The starting design was a 118-residue nanobody (VHH) set against a mannose-6-phosphate isomerase-like protein of the cupin superfamily, from Kribbella. It lay across strands and loops of the target, using its three CDRs and part of its framework. All structures and binding effects here were computed, and none was measured.

Target sequence: MTNEPIDLRAVLKTFDELWSPRIAARINDYDVRVTHVAGSYIWHVHETTDEFFLVLEGELSIALRDPDERVVSLTPGTVFVVPRGVYHRPFSDAGADIVVIDPAGTPTTGDTHDTLPDHIRTSTGIPLD

Starting nanobody: QVQLQESGGGLVQPGGSLRLSCIASGRTSSIRRVGWFRQVPGKERTFVSGIRFSDDQTYYVNSVKGRFTISRDRAKNTVYLQMNSLKPEDTAVYYCAANLAGERGAYWGQGTQVTVSS

A model of the two together, with the target as the first chain:
Amino acid sequence: MTNEPIDLRAVLKTFDELWSPRIAARINDYDVRVTHVAGSYIWHVHETTDEFFLVLEGELSIALRDPDERVVSLTPGTVFVVPRGVYHRPFSDAGADIVVIDPAGTPTTGDTHDTLPDHIRTSTGIPLD
Amino acid sequence: QVQLQESGGGLVQPGGSLRLSCIASGRTSSIRRVGWFRQVPGKERTFVSGIRFSDDQTYYVNSVKGRFTISRDRAKNTVYLQMNSLKPEDTAVYYCAANLAGERGAYWGQGTQVTVSS
């Protein structure tokens, strides 16, 4: 059986939900997740896992407490890895399409997080149909 | 450099409709995305809806899906937010923001007040 390439932009066209990652592929025990983002997510942390971010289109900012607050800015083709134990909050003023790589089962809201606003739901990634 | 100006806000009864406009001037050909945000006094500005210019794909927060429609008129360099079935919780200052190719950060308009009250 042949393994077929996965067109991430085609996956992104199948849904319009914000902050709702789809699992486009897996490598070892990691998910390659894709999502639309806009506005602000919540402050959260993954205590035992790093989190990989790549921007496909648009601009993503990541606020970090590392240990003082700072912001990194990602444009298309830019990668940033948030180290384990670092509190962070992704946000995008005009929106972005991004790739996130986490271990399978990693919740989007981390191990510790701020109180969830009504519009944010924890997800562990949605498999493709 | 881009300047954005919102208009179309006002006072409306619950169930009513308003259409907001975001008119862009300056380097408008570089705009890649435009979004609408809203802010209630004492709270952070929150995303409402956005449009990507390359393919006109649209995005909405769940609380406005089915009630709000974002669109644009390329010839007029204007992005609209049609707001139907308005509720008191939609009361806020509405801002548009634009993201330009090759630039970091967003350009923001001055805001337009929307008040939904009996």
């Amino acid at each position: 059986m042949t393994n077929e390439p996965i067109d991430l932009r085609a996956v992104l066209k199948t849904f319009d939900e914000l902050w709702s990652p789809r699992i486009a592929a897996r490598i070892n025990d990691y998910d390659v997740r894709v999502t639309h983002v806009a506005g602000s997510y919540i402050w959260h942390v993954h205590e035992t896992t790093d989190e990989f971010f790549l921007v496909l289109e648009g601009e993503l900012s990541i606020a970090l407490r590392d240990p003082d607050e700072r912001v990194v800015s990602l444009t298309p083709g830019t990668v940033f890895v948030v180290p384990r134990g670092v509190y962070h909050r992704p946000f995008s003023d005009a929106g972005a399409d991004i790739v996130v790589i986490d271990p399978a089962g990693t919740p989007t809201t981390g191990d510790t997080h701020d109180t969830l606003p009504d519009h944010i739901r924890t997800s562990t990634g949605i498999p493709l149909d | 450099q881009v300047q954005l100006q919102e208009s179309g806000g006002g006072l409306v009864q619950p169930g009513g409709s308003l259409r907001l406009s975001c008119i862009a001037s300056g380097r408008t050909s570089s705009i890649r995305r435009v979004g609408w945000f809203r802010q209630v006094p004492g709270k952070e500005r929150t995303f409402v809806s956005g449009i990507r210019f390359s393919d006109d794909q649209t995005y909405y927060v769940n609380s406005v899906k089915g009630r709000f429609t974002i669109s644009r008129d390329r010839a007029k360099n204007t992005v609209y937010l049609q707001m139907n079935s308005l509720k008191p919780e939609d009361t806020a200052v509405y801002y548009c923001a634009a993201n330009l190719a090759g630039e970091r950060g967003a350009y923001w308009g001055q805001g337009t007040q929307v008040t939904v009250s009996s």

Numbering runs sequentially along each chain, not by an antibody scheme. The binder's Arg33 and Arg52 formed salt bridges with target Glu57 and Asp97, while CDR3 reached target Glu59, Ser73, Thr75 and Ala94. In the framework, Phe47 rested on target Leu18, Ala38 and Gly39, Phe37 and Trp108 met target Asp93, and Lys65 paired with target Asp16. Each design below was made from the current lead and compared with it, and all mutations were in the binder.

The first design changed Arg33 to Leu in CDR1 and Arg52 to Tyr in CDR2. Besides their salt bridges, Arg33 had packed along target Ala94, Gly95 and Ala96. The predicted outcome was a severely destabilized complex, with no reliable pose. Removing both positive charges probably left the target's acidic pair without a partner.

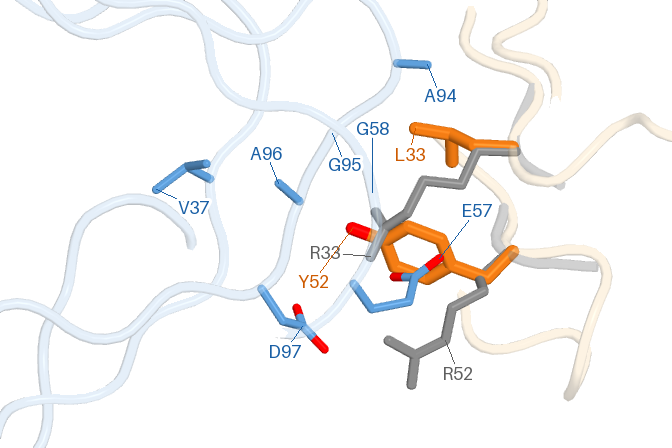
Arg33 to Leu and Arg52 to Tyr, laid onto the earlier pose near target Glu57 and Asp97, with old side chains gray, new ones orange and target residues blue. Here and below, any dashes link polar atoms that lie close in one sampled model; some don't hold up in repeat predictions, and the text doesn't count them.

Thr58 to Val in CDR2 came with Arg104 to Gly in CDR3. Thr58 had grazed target Asp16, while Arg104 had hydrogen-bonded to target Ser73 and packed against it and Thr75. The prediction read as a loss in affinity. Val58 still grazed Asp16, but Gly104 only brushed target Glu59, so losing the long side chain was the likelier cause.

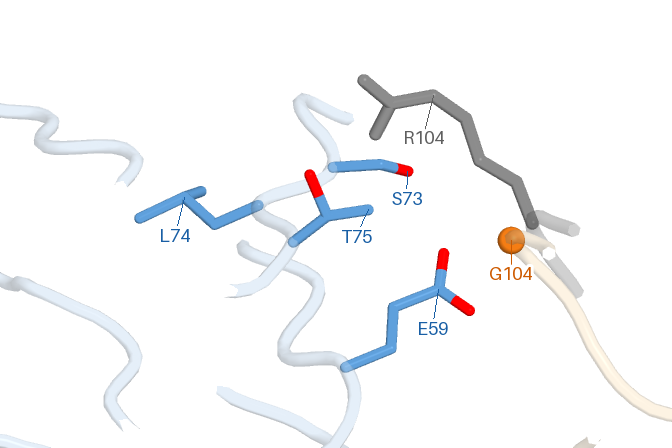
Arg104 to Gly, with target Glu59, Ser73 and Thr75.

The next design combined Arg52 to Ser, Tyr59 to Thr and Arg104 to Lys. The old residues had respectively bridged the acidic pair, covered target Leu18 and His36, and bonded to target Ser73. In this variant, modelled binding was far weaker, and no dependable pose emerged. Shortening side chains at three contact sites may have removed too much at once.

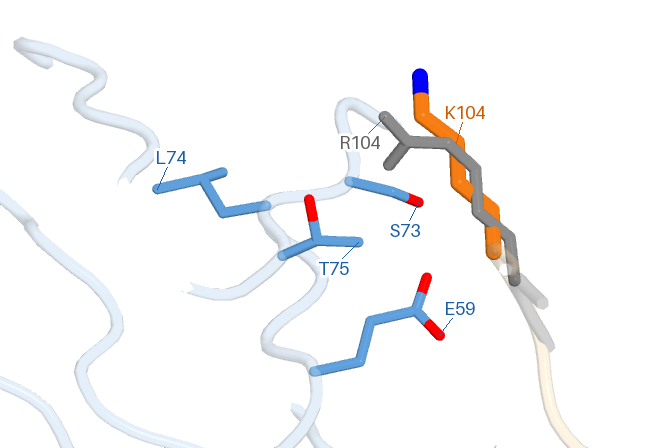
Arg104 to Lys, with target Glu59, Ser73 and Thr75.

Arg104 to Phe, made alone, replaced the residue lying on target Ser73 and Thr75. Recognition of the target was expected to continue about unaltered, and the mutation was not kept. The ring packed on target Glu59, Leu60, Ser73 and Thr75, and the binder's Arg33 and Asn99 gained hydrogen bonds to the backbone of target Ala94. These gains apparently offset arginine's lost hydrogen bonds.

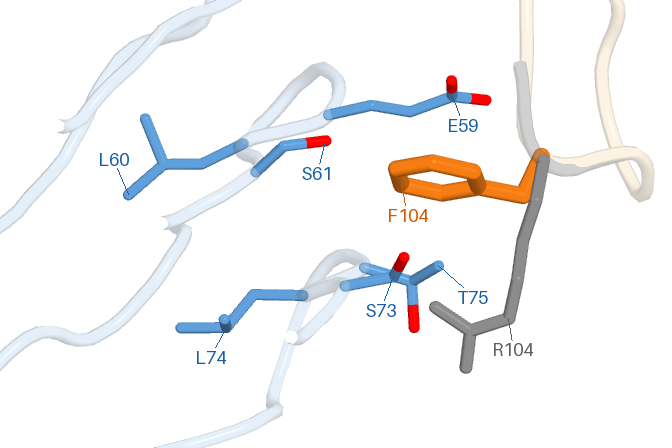
Arg104 to Phe, with target Glu59, Leu60, Ser73 and Thr75.

Arg32 to Tyr altered a CDR1 residue that had no steady contact with the target. Predicted binding strength was far below the current lead's, and the nanobody could not be placed with confidence. The contacts did not explain this.

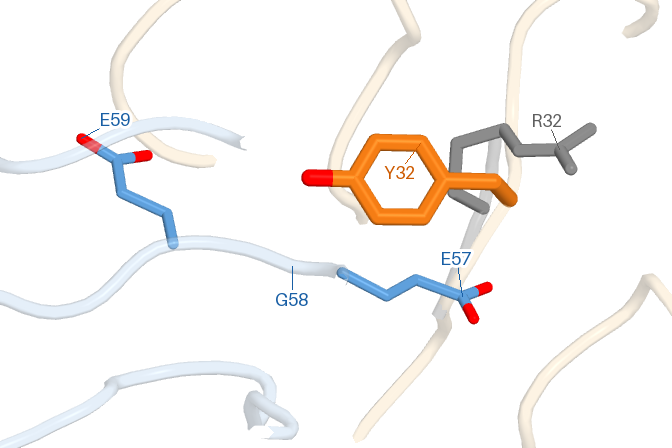
Arg32 to Tyr, with target Glu57, Gly58 and Glu59.

Arg33 to Leu returned alongside Arg104 to Pro and Ala106 to Ser. Arg33 had engaged the acidic pair, Arg104 had held target Ser73, and Ala106 had just reached target Asp93. The computed result was strong destabilization and no settled pose. Leucine could not form salt bridges and proline may have distorted CDR3, but the effects could not be separated.

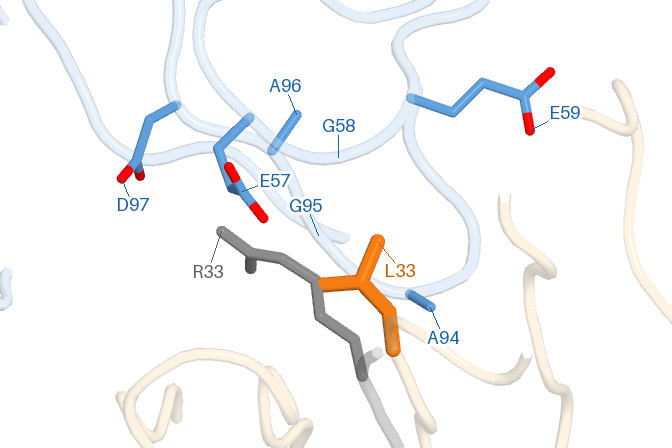
Arg33 to Leu, with target Glu57, Ala94 and Asp97.

Another design made Thr58 to Asp, Tyr59 to Arg and Asn99 to Gln. Thr58 had sat beside target Asp16, Tyr59 on target Leu18 and His36, and Asn99 had hydrogen-bonded to target Glu59 and packed on Ala94. A large loss in affinity was predicted, without a trustworthy pose. An acid near Asp16 and a charge over greasy Leu18 were both plausible liabilities.

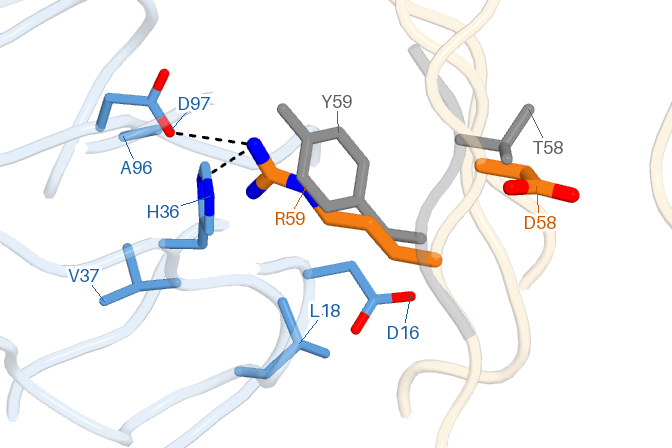
Tyr59 to Arg and Thr58 to Asp, with target Asp16, Leu18 and His36.

Arg33 to Trp, Arg52 to Lys and Tyr59 to Leu replaced both partners of the acidic pair and the ring over target Leu18 and His36. The modelled interaction was about as strong as the current lead's, which stayed in place. Trp33 packed on target Ala94 and Gly95 and hydrogen-bonded to the Ala94 backbone. Lys52 kept the salt bridge to Asp97 and bonded to His36, while Leu59 covered target Asp16, Leu18 and His36. Elsewhere, the binder's Ser54 bonded to target Glu57 and its Gln57 to the backbone of target Leu12, though Arg104 lost some contact. A retained positive charge and new hydrogen bonds seemed to compensate for the arginines.

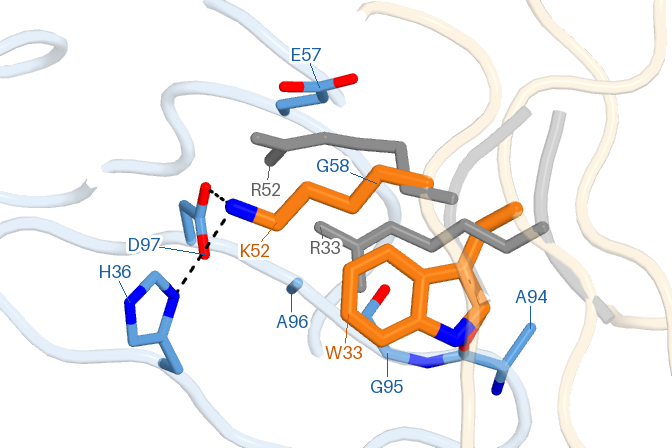
Arg33 to Trp and Arg52 to Lys, with target His36, Glu57, Ala94 and Asp97.

Arg52 to Gln, Tyr59 to Lys and Asn99 to Leu came next, at positions that had contacted the acidic pair, target Leu18 and His36, and target Glu59, respectively. Recognition was predicted to deteriorate sharply, and no convincing pose was found. Each swap plausibly mismatched its site, removing a needed charge, adding one over a leucine, or giving up a hydrogen bond.

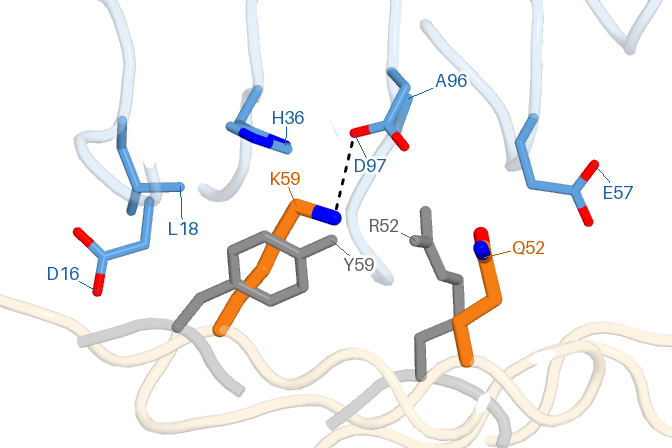
Tyr59 to Lys and Arg52 to Gln, with target Leu18, His36, Glu57 and Asp97.

Tyr59 to Glu, on its own, exchanged the ring on target Leu18 and His36 for an acid. Computed binding strength was far lower, with the pose left uncertain. A carboxylate probably suited neither the nonpolar leucine nor the nearby target Asp16 and Asp97.

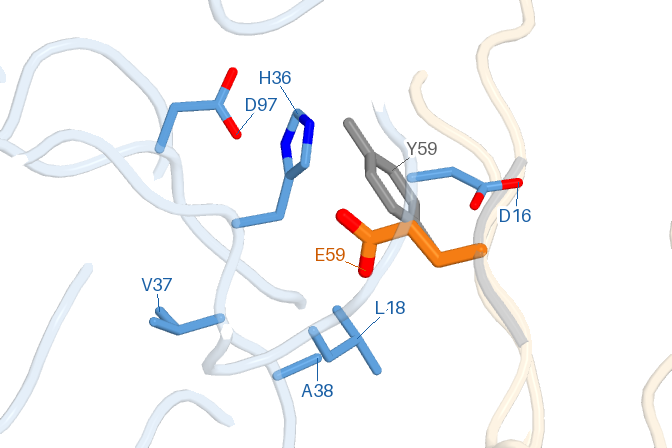
Tyr59 to Glu, laid onto the earlier pose, with target Asp16, Leu18, His36 and Asp97.

Gln57 to Met changed a CDR2 residue that had only lightly touched target Leu12, Phe15 and His36. It was predicted to stabilize the complex, and this design became the current lead. Met57 packed against target Asp16 and His36, suggesting that a flexible, nonpolar side chain filled the space better than an amide.

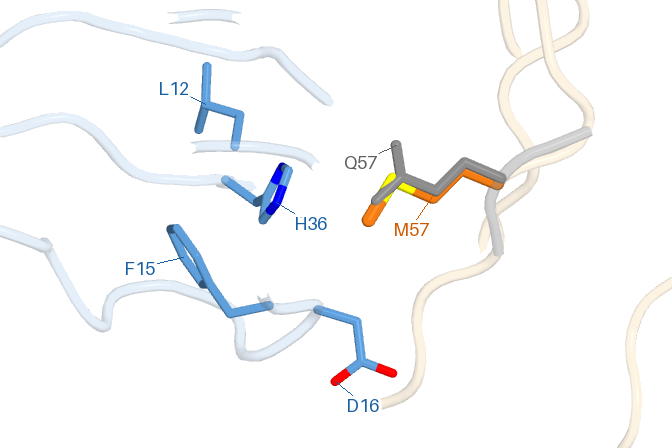
Gln57 to Met, with target Leu12, Phe15, Asp16 and His36.

Tyr59 to Phe was then paired with Arg104 to Phe. Tyr59 had rested on target Leu18 and His36, and Arg104 on target Ser73 and Thr75, with a hydrogen bond to the Ser73 backbone. The prediction pointed to a gain in affinity, and both mutations were carried forward. Phe59 kept the tyrosine's contacts, so the hydroxyl appeared dispensable, and Phe104 lay across target Glu59, Ser73 and Thr75. Phe104 alone had been neutral before Met57 was present, so the gain could have come from Phe59 or from the combination.

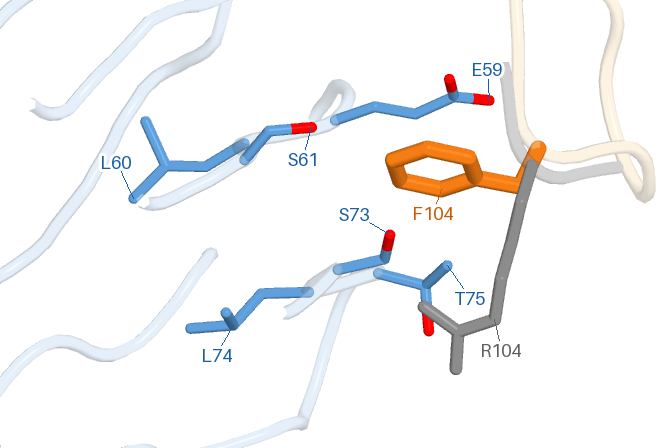
Arg104 to Phe, with target Glu59, Ser73 and Thr75.

Arg52 to His was made alone, at the residue bridging target Glu57 and Asp97. Modelled binding was much weaker than in the current lead. His52 scarcely reached Asp97, and the binder's Lys65 lost its salt bridge to target Asp16, although Met57 gained packing on target Lys13 and Phe59 on Asp16. Histidine, short and mostly uncharged, probably could not serve the acids as arginine or lysine had.

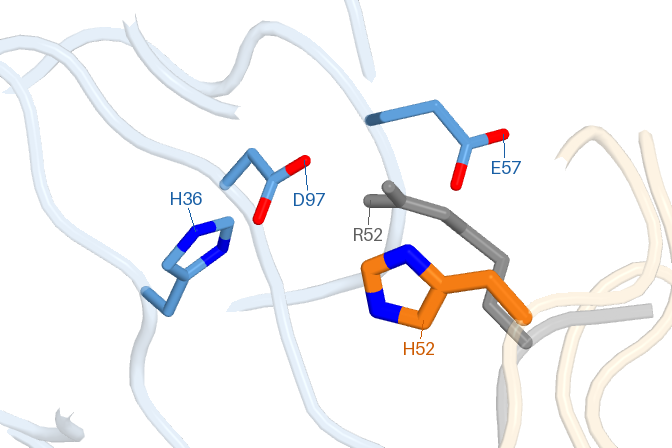
Arg52 to His, with target His36, Glu57 and Asp97.

Phe59 to Leu and Phe104 to Asp replaced the rings on target Leu18 and His36 and on target Glu59, Ser73 and Thr75. Recognition was expected to suffer badly. Leu59 kept its site and added target Asp16, which Met57 stopped packing on, while Asp104 sat close to the like charge of target Glu59. Since Leu59 had appeared in a neutral design, repulsion and lost packing at 104 were the likelier causes.

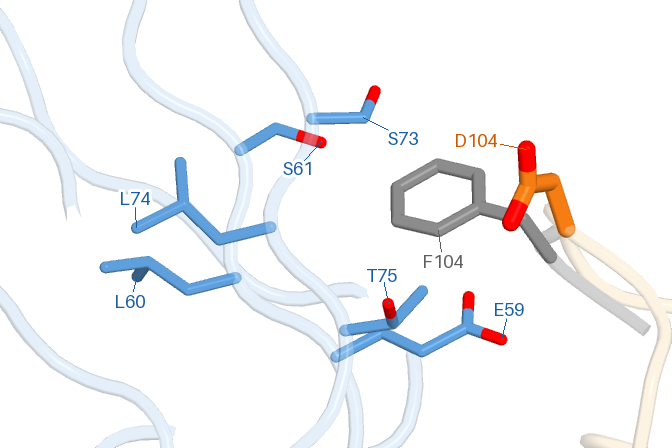
Phe104 to Asp, with target Glu59, Ser73 and Thr75.

Arg32 to Tyr was revisited with Asn99 to Ser and Leu100 to His. Arg32 still had no steady contact, Asn99 packed on target Ala94 and bonded to its backbone, and Leu100 skimmed target Glu59. Predicted binding strength was higher, and the current lead took on all three mutations. Tyr32 settled on target Gly58, whose lack of a side chain could leave room for a ring, while Ser99 and His100 made only slight contact. The binder's Phe37 gained packing on target Gly39, and its Ala106 on target Asp93. Tyr32 alone had fared very poorly in the starting design, so its value apparently depended on its surroundings, perhaps the smaller residue at 99.

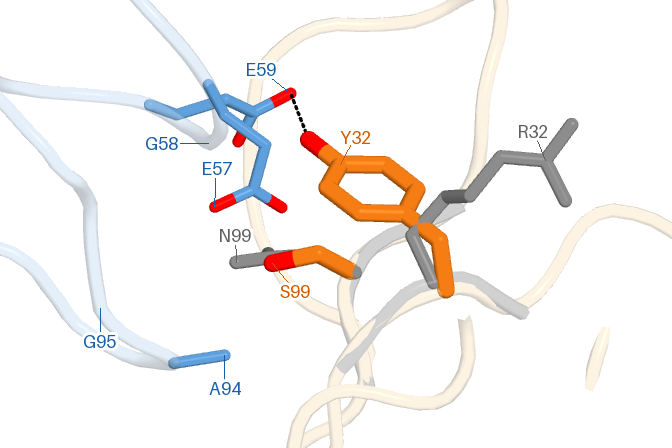
Asn99 to Ser and Arg32 to Tyr, with target Gly58, Glu59 and Ala94.

Thr58 to Lys, Phe59 to Tyr and Phe104 to Ser were made together. Thr58 had grazed target Asp16, Phe59 had covered target Leu18 and His36, and Phe104 had spanned target Glu59, Leu60, Ser73 and Thr75. The computed outcome was a greatly destabilized complex. Lys58 and Tyr59 made the same contacts as their predecessors, while Ser104 traded broad packing for a hydrogen bond to Glu59. That trade was the likeliest cause, though it was not isolated.

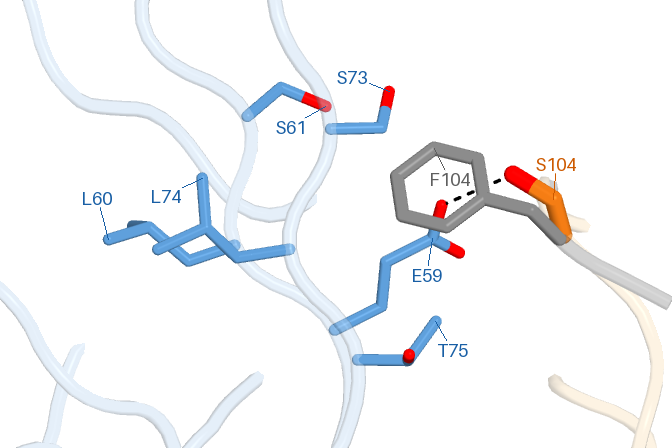
Phe104 to Ser, with target Glu59, Leu60, Ser73 and Thr75.

The best design overall carried Arg32 to Tyr, Gln57 to Met, Tyr59 to Phe, Asn99 to Ser, Leu100 to His and Arg104 to Phe. It was predicted to bind far better than the start, with a confidently modelled interface.

Final nanobody: QVQLQESGGGLVQPGGSLRLSCIASGRTSSIYRVGWFRQVPGKERTFVSGIRFSDDMTFYVNSVKGRFTISRDRAKNTVYLQMNSLKPEDTAVYYCAASHAGEFGAYWGQGTQVTVSS

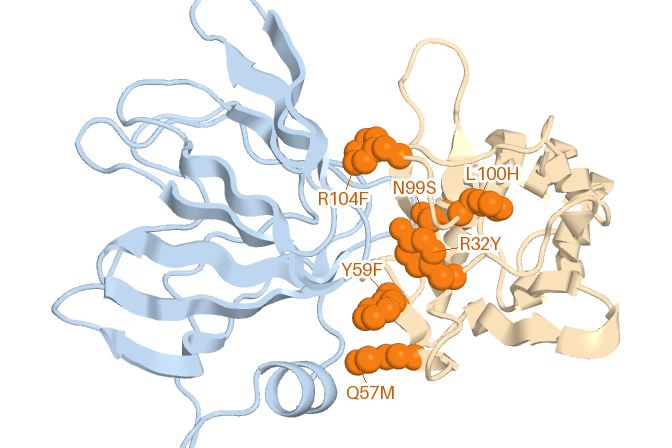
The final complex, with the target pale blue, the binder pale orange and the side chains that differ from the start shown as orange spheres.

For this target, the predictions favored positive charge facing its Glu57 and Asp97, supplied by the binder's Arg33 and Arg52. Trp33 with Lys52 was tolerated in one combination, but every design without Arg or Lys at 52, or with Leu at 33, fared much worse. Beside that site, they favored nonpolar packing from Met57 on target Asp16 and His36, and from Phe59 on target Leu18 and His36. At binder position 104 they favored a large side chain, Phe or Arg, lying over target Ser73 and Thr75. Tyr32 on target Gly58 was favored only in the design that also brought Ser99 and His100. The framework's Phe37, Phe47, Lys65 and Trp108, and the backbone hydrogen bond from Gly105 to target Glu59, supported the interface but were never varied. The predictions argued against charged residues at binder position 59, especially an acid, and against small or acidic ones at 104.